# Nanobody variants against a cyanobacterial DUF86 domain-containing protein

Target, a DUF86 domain-containing protein from Cyanophyceae: MPSRDWRLRLQDILESISEIEQRTKAMTFEEFAKNQTNIKAVLYDFIIIGEATRNVPKEIQSRYPLIPWRLMAGMRNVATHEYFQVNLSRAC

Starting nanobody (numbered sequentially, not by an antibody scheme): EVQLVESGGGLVQPGRSLTLSCAASGFTDSIAIMGWYRQAPGKQRELVAAIYKSIAFIADSVKGRFTISRDNAKNSIYLQMNSLRPEDTALYYCAALDLRYERNYWGQGTQVTVSS

The two are predicted to dock like this:
Amino acid sequence: MPSRDWRLRLQDILESISEIEQRTKAMTFEEFAKNQTNIKAVLYDFIIIGEATRNVPKEIQSRYPLIPWRLMAGMRNVATHEYFQVNLSRAC
Amino acid sequence: EVQLVESGGGLVQPGRSLTLSCAASGFTDSIAIMGWYRQAPGKQRELVAAIYKSIAFIADSVKGRFTISRDNAKNSIYLQMNSLRPEDTALYYCAALDLRYERNYWGQGTQVTVSS
Repeated sequence: MPSRDWRLRLQDILESISEIEQRTKAMTFEEFAKNQTNIKAVLYDFIIIGEATRNVPKEIQSRYPLIPWRLMAGMRNVATHEYFQVNLSRAC
Repeated sequence: EVQLVESGGGLVQPGRSLTLSCAASGFTDSIAIMGWYRQAPGKQRELVAAIYKSIAFIADSVKGRFTISRDNAKNSIYLQMNSLRPEDTALYYCAALDLRYERNYWGQGTQVTVSS
């Protein structure tokens, strides 16, 4: 059966993003950037999210226009050239 | 059953700043993501920014100039637009996604015009 519960898959992607938020929530951007383990974990998560996003069919993407499909699909490129700008310090 | 009301648009000179506001009302408990789209005349809508919990996503075309923030107590989001350019001229729509019911909500839009 090719039926996939894309709502559950999207919830998994959002939960992965929420885990990044939880890891970095109590830190300044500078504190986060000093810890190589945190940086590597977040970069790995962004690569995983980017790969999962690229596999989402366009039909599904059109049902969720507020999910930033292009930005999430491009996270691997951002992670490899410059650290991803998660607006944590400004949100706090 | 969710209503979105934008405000803060207007006519500004290049290089200036504006802040857009969007207040959500109604059954907002299951709204997962809120954000901003814009549409210039004759162009497709494009995502400008979105926010999930405290994590912001900013489109590359405005990165470094625009930021998004959320005030959960007011069920509101804000788009801070700095260093505005004529290319930013568009109708800016607030939007919200209720993932539980797979519902997308759109505001009426607020016009931003950047011109000398």

All structures and all effects on binding described here are computed estimates, not measurements.

Trial 1. The nanobody mutation F57->L replaces a CDR2 ring that rests against target I17, P68, L71 and M75. Computed binding goes down relative to the starting design, which remains the baseline. The variant has no reliably modelled position on the target, but leucine probably covers this broad hydrophobic patch less well than phenylalanine.

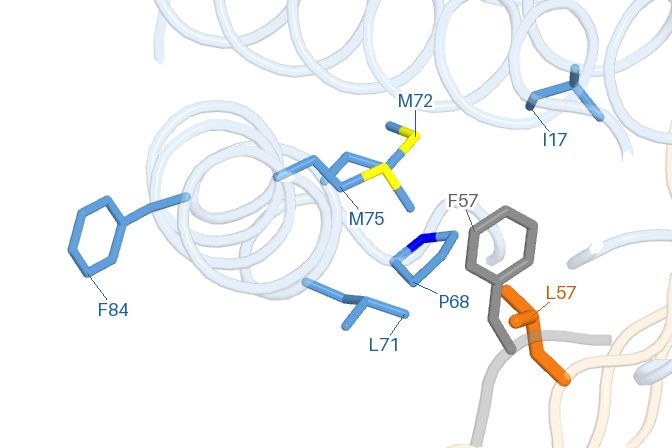
F57->L near target I17, P68, L71 and M75, with the old side chain gray, the new one orange and target residues blue. Dashes in these pictures mark polar contacts in a single prediction; some don't hold up in repeat predictions, and the text doesn't count them.

Trial 2. K53->N + S54->T + L99->V alters the CDR2 residues that hydrogen-bond to target S18 and E21, respectively, and a CDR3 leucine touching target Q11 and Y64. Computed binding goes down, and the set is discarded. No dependable complex emerges. The shorter side chains at 53 and 99 may fail to reach their partners, though no mutation can be singled out.

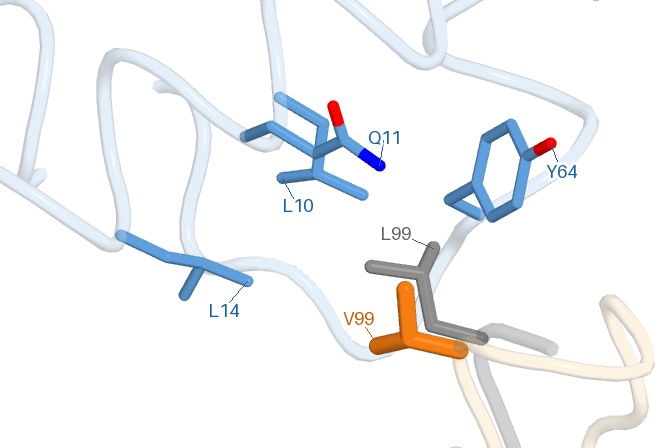
L99->V beside target L10, Q11, L14 and Y64.

Trial 3. In S54->P + I55->V + L97->Y, the original serine hydrogen-bonds to target E21, the isoleucine touches target I17 and E21, and the leucine meets target Y64, L66 and I67. The combination takes computed binding down, so the baseline stands. The new contacts are uncertain. Proline removes a hydroxyl and constrains the loop, while tyrosine may crowd the site around target L66.

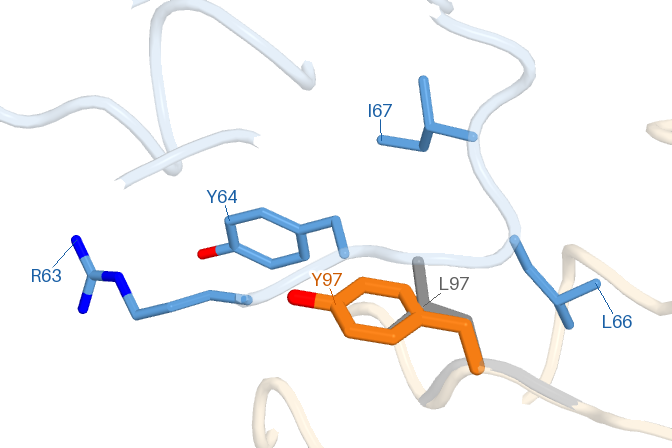
L97->Y, overlaid on the baseline's pose, with target R63, Y64, L66 and I67.

Trial 4. I55->T puts a polar group where CDR2 leans on target I17 and E21. Computed binding is essentially unchanged, and isoleucine stays. Threonine leaves I17 but hydrogen-bonds to E21 through both backbone and side chain. Binder Y52 and K53 gain polar contacts with target E15, while K53 releases target S18. The gains and losses plausibly cancel.

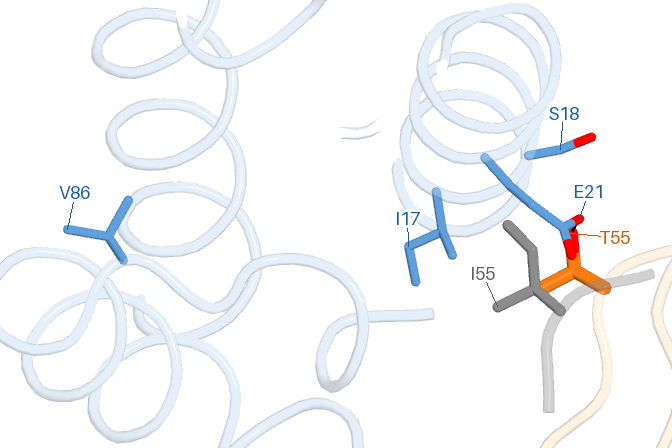
I55->T with target I17, S18, E21 and V86.

Trial 5. A56->S adds a hydroxyl to a CDR2 residue that has no persistent contact with the target. Computed binding goes down, and alanine is retained. The variant cannot be placed with confidence, and the contacts do not explain the loss.

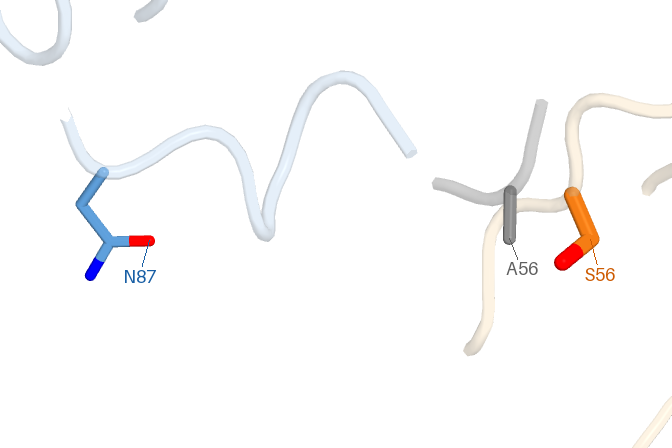
A56->S and target N87.

Trial 6. Y52->F + F57->S + A96->V changes a CDR2 tyrosine against target L14, the ring spanning target I17, P68, L71 and M75, and a CDR3 alanine that grazes target L66. Computed binding goes down, leaving the baseline in place. The binding geometry is unresolved. Losing the ring at 57 is a plausible contributor, given trial 1, but is not isolated here.

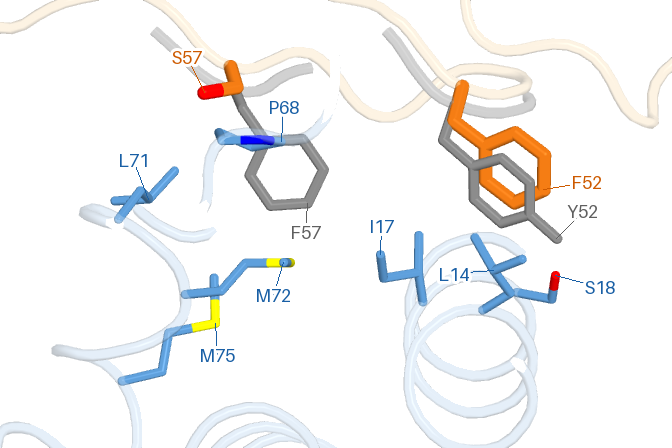
F57->S and Y52->F among target L14, I17, P68, L71 and M75.

Trial 7. L97->V shortens the CDR3 side chain lying against target Y64, L66 and I67. Computed binding goes up, and this variant becomes the baseline. Valine keeps Y64 and L66, and binder E102 gains a salt bridge to target R7, although binder L99 and N104 lose their packing against target Y64 and P65, respectively. The smaller residue may let CDR3 settle more favorably.

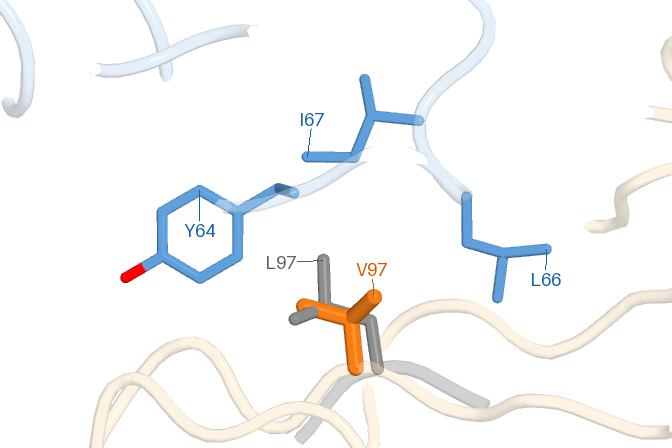
L97->V against target Y64, L66 and I67.

Trial 8. Y52->M + A95->M + L99->D replaces a tyrosine now touching target L14 and I17, a CDR3 alanine against target L66, and a leucine now on target L10. Computed binding goes down sharply, and none is kept. No trustworthy pose is available. Methionine may be too large at 95, and aspartate would bring charge to a nonpolar contact.

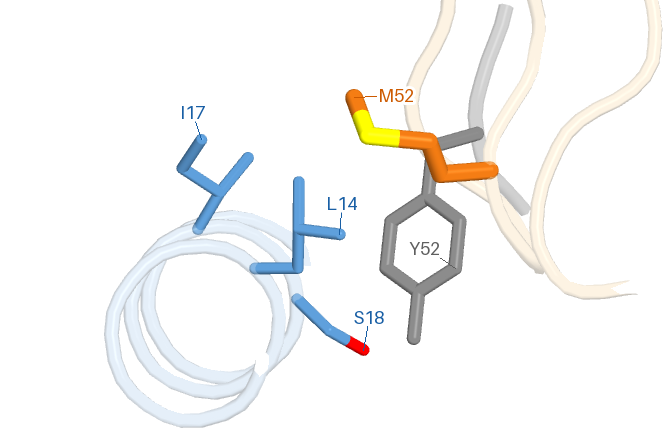
Y52->M near target L14, I17 and S18.

Trial 9. Y52->W + I55->L + F57->W reshapes the CDR2 residues surrounding target I17. On the target, the tyrosine also touches L14, the isoleucine E21, and the phenylalanine P68, M72 and M75. Computed binding goes down, so the baseline is retained. W52 reaches target I13, L14, I17 and M72, L55 meets target I17 and M75, and W57 sits on target P68 and L71. Binder Y37 gains a hydrogen bond to the target L66 backbone, but target E21 loses its contact with binder K53 and its backbone hydrogen bond with binder S54. The larger rings may displace the loop's polar edge.

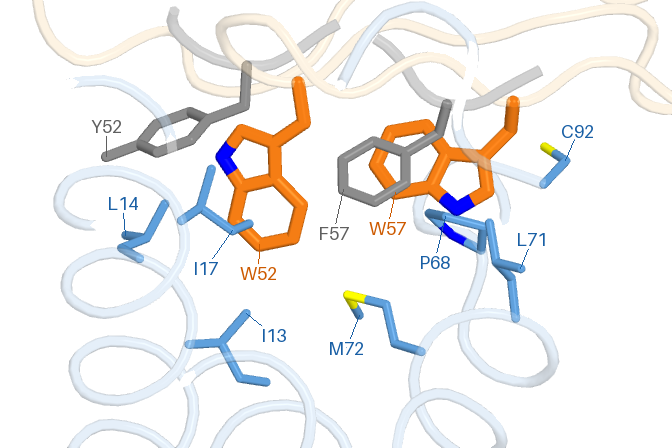
F57->W and Y52->W with target I13, L14, I17, P68, L71 and M72.

Trial 10. A95->V enlarges the residue at the base of CDR3 that abuts target L66. Computed binding goes down steeply, and alanine stays. Although no reliable complex is obtained, such a large effect from one mutation suggests there is little room here for more than a methyl group, consistent with trial 8.

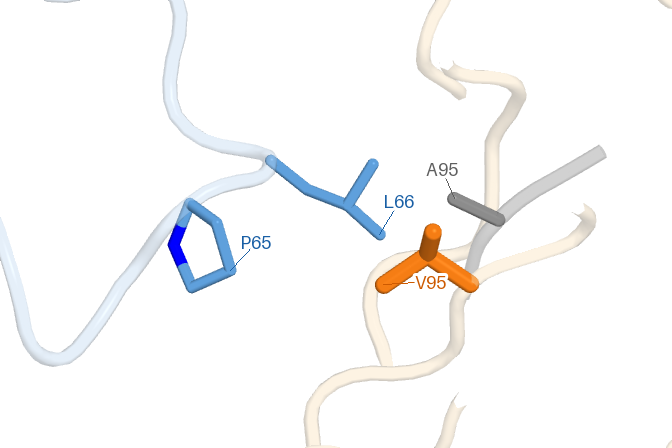
A95->V beside target P65 and L66.

Trial 11. Y52->I + A96->L + E102->Y changes the tyrosine on target L14 and I17, the alanine brushing target L66, and a CDR3 glutamate that touches target W6 and pairs with R7. Computed binding goes up markedly, and all three enter the baseline. I52 contacts target I17 and P68, while L96 still only grazes L66. Y102 lies against target W6, R7 and Y64, with a backbone hydrogen bond to Y64. Binder A50, F57 and L99 gain target P68, L71 and L14, respectively, and binder K53 loses target E21. Broader nonpolar packing may explain the gain, which belongs to the set as a whole.

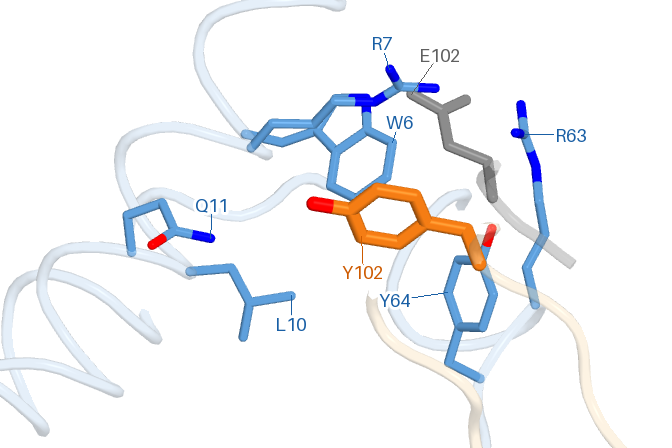
E102->Y among target W6, R7, L10 and Y64.

Trial 12. I33->F + I52->Y + Y101->L alters a CDR1 residue on target L66 and I67, restores tyrosine where isoleucine touches target I17 and P68, and replaces a CDR3 residue with no lasting contact. Computed binding goes up, making this the baseline. F33 covers target I67 and P68, Y52 returns to target L14 and I17, and binder K53 regains target E21. L101 remains unengaged. The two rings may fill the hydrophobic surface better, although their effects are not separated.

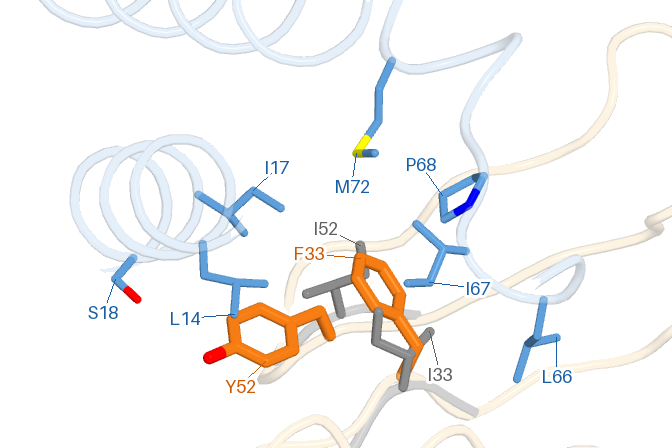
I33->F and I52->Y with target L14, I17, L66, I67 and P68.

Trial 13. I58->L swaps isomers at a CDR2 position in marginal contact with target L71. Computed binding holds about level, and the mutation is not adopted. Leucine is equally peripheral, which probably explains the tolerance, though framework W106 loses its contact with target P65.

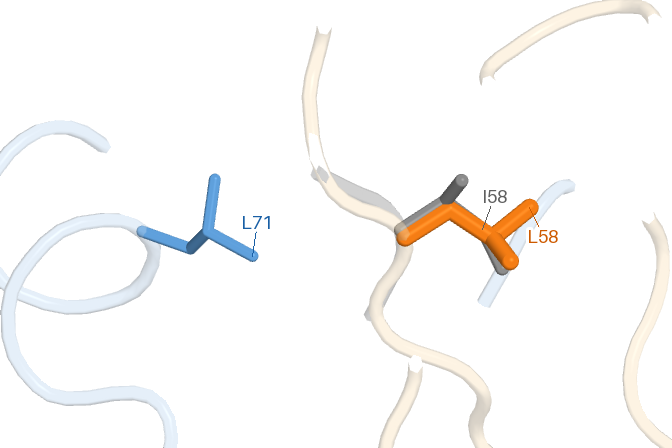
I58->L near target L71.

Trial 14. Y102->F removes the hydroxyl from the CDR3 ring against target W6, R7 and Y64. There is no appreciable change in computed binding, so tyrosine stays. Phenylalanine keeps W6, Y64 and the backbone hydrogen bond, and trades R7 for target L10. Binder W106 again leaves target P65. The hydroxyl appears dispensable.

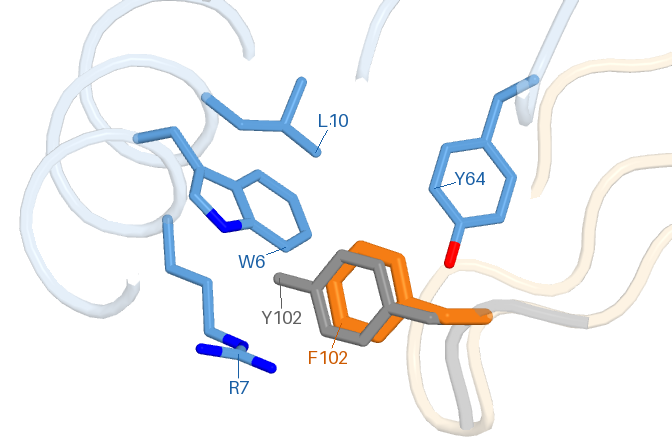
Y102->F with target W6, R7, L10 and Y64.

Trial 15. Y102->E returns the starting glutamate in place of the same ring on target W6, R7 and Y64. Computed binding stays about the same, and the baseline is kept. Glutamate exchanges the ring's contacts for a salt bridge to R7, while binder F33 gains target L14. Charge pairing apparently substitutes for packing, which cautions against crediting trial 11 to Y102 alone.

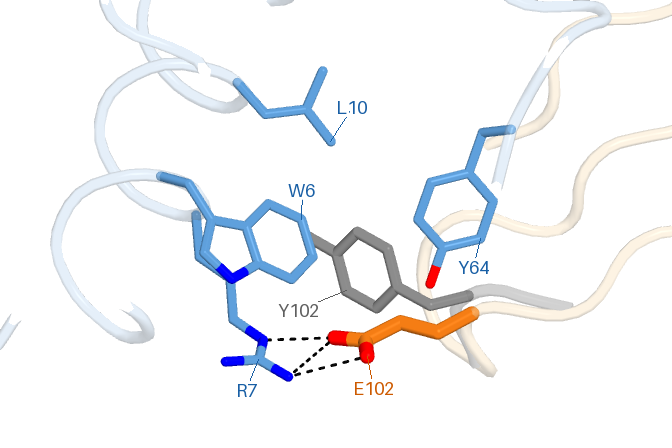
Y102->E beside target W6, R7, L10 and Y64.

Trial 16. M34->E + Y52->W + I55->L changes a CDR1 methionine that scarcely reaches target L66, the tyrosine on target L14 and I17, and the isoleucine on target I17 and E21. Computed binding goes down a long way, and the set is dropped. E34 makes no stable contact, W52 keeps the tyrosine's partners, L55 retains only I17, and binder F57 loses I17. Position 34 usually points into the nanobody core, so a charge there may disturb the fold. The other two mutations also appear in trial 9 and may contribute.

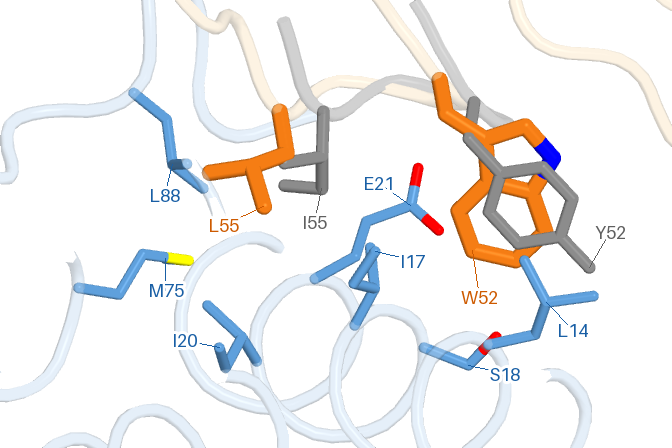
Y52->W and I55->L near target L14, I17, E21 and M75.

Trial 17. I55->L + V97->W + Y102->F replaces the isoleucine on target I17 and E21, the valine now against target L66 and I67, and the tyrosine on target W6, R7 and Y64. These mutations send computed binding sharply down and are not kept. The bound arrangement is uncertain. Since Y102->F alone is neutral, crowding by tryptophan is a likely cause, in keeping with trials 3 and 7, though L55 may share responsibility.

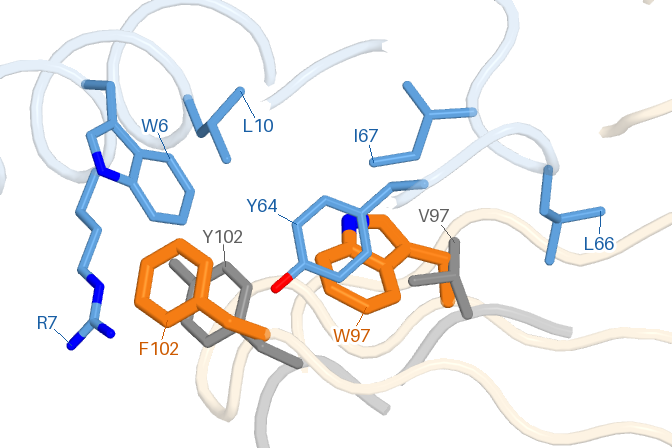
Y102->F and V97->W with target W6, R7, Y64, L66 and I67.

Trial 18. L96->M exchanges a CDR3 residue that only skims target L66. Computed binding barely moves, and leucine remains. Methionine touches L66 just as lightly, while binder F33 picks up target L14. Neither side chain seems to contribute much directly to the interface.

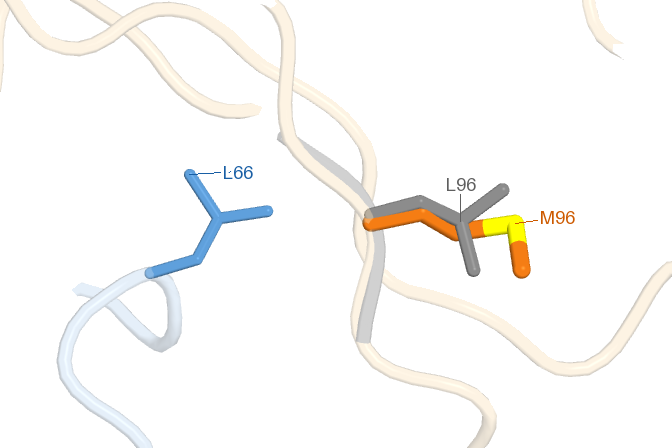
L96->M and target L66.

Trial 19. I55->G + A56->F + A95->I removes the side chain on target I17 and E21, and enlarges both the unengaged CDR2 alanine and the alanine against target L66. Computed binding goes down substantially, and the baseline stands. No credible pose results. Isoleucine at 95 probably meets the same space limit as valine, and the CDR2 mutations may add to the loss.

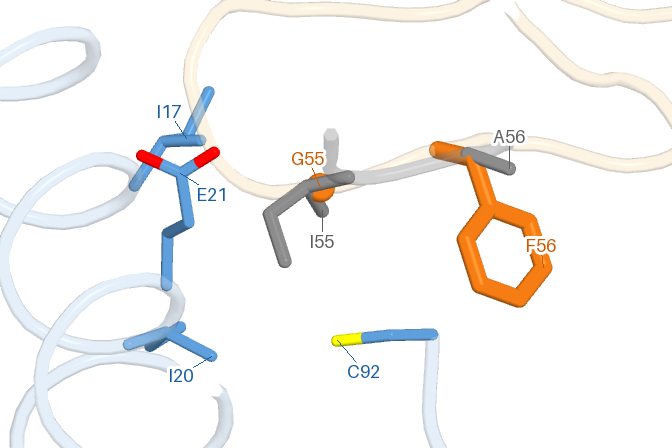
I55->G and A56->F, overlaid on the baseline's pose, with target I17, I20, E21 and C92.

The best design is that of trial 12, with computed binding far above the start and a confidently predicted interface. It carries I33->F + A96->L + L97->V + Y101->L + E102->Y.

Final nanobody: EVQLVESGGGLVQPGRSLTLSCAASGFTDSIAFMGWYRQAPGKQRELVAAIYKSIAFIADSVKGRFTISRDNAKNSIYLQMNSLRPEDTALYYCALVDLRLYRNYWGQGTQVTVSS

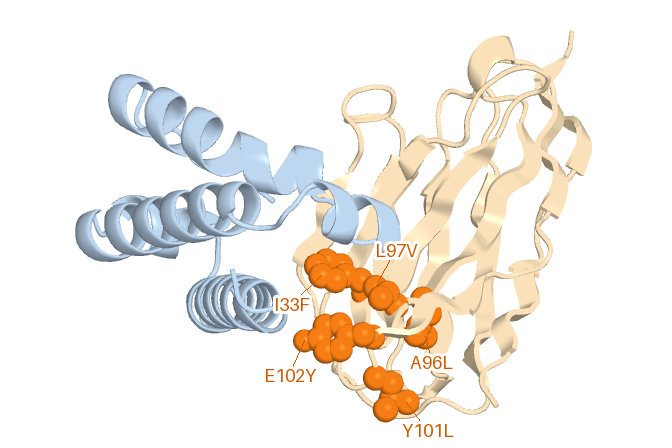
The final complex, with the target pale blue, the binder pale orange and side chains that differ from the start as orange spheres.

The predictions favor a binder that covers the target's hydrophobic helical surface and fits closely around its Y64 to P68 loop. Aromatic binder residues F33, Y52 and F57 together cover target L14, I17, I67, P68, L71, M72 and M75. Beside target L66, small nonpolar side chains are preferred: alanine at 95 and valine at 97. Polar anchors come from binder K53 and S54 at target S18 and E21, and from binder Y37 and N104 at the backbone of target P65 and R63.

Binder position 102 accepts an aromatic ring or a glutamate that pairs with target R7, and position 55 accepts isoleucine or threonine. The predictions disfavor extra bulk at 95 or 97, loss of the ring at 57, and serine at 56. On the weaker evidence of combined mutations, they also argue against tryptophan at 52 or 57 and acidic residues at 34 or 99.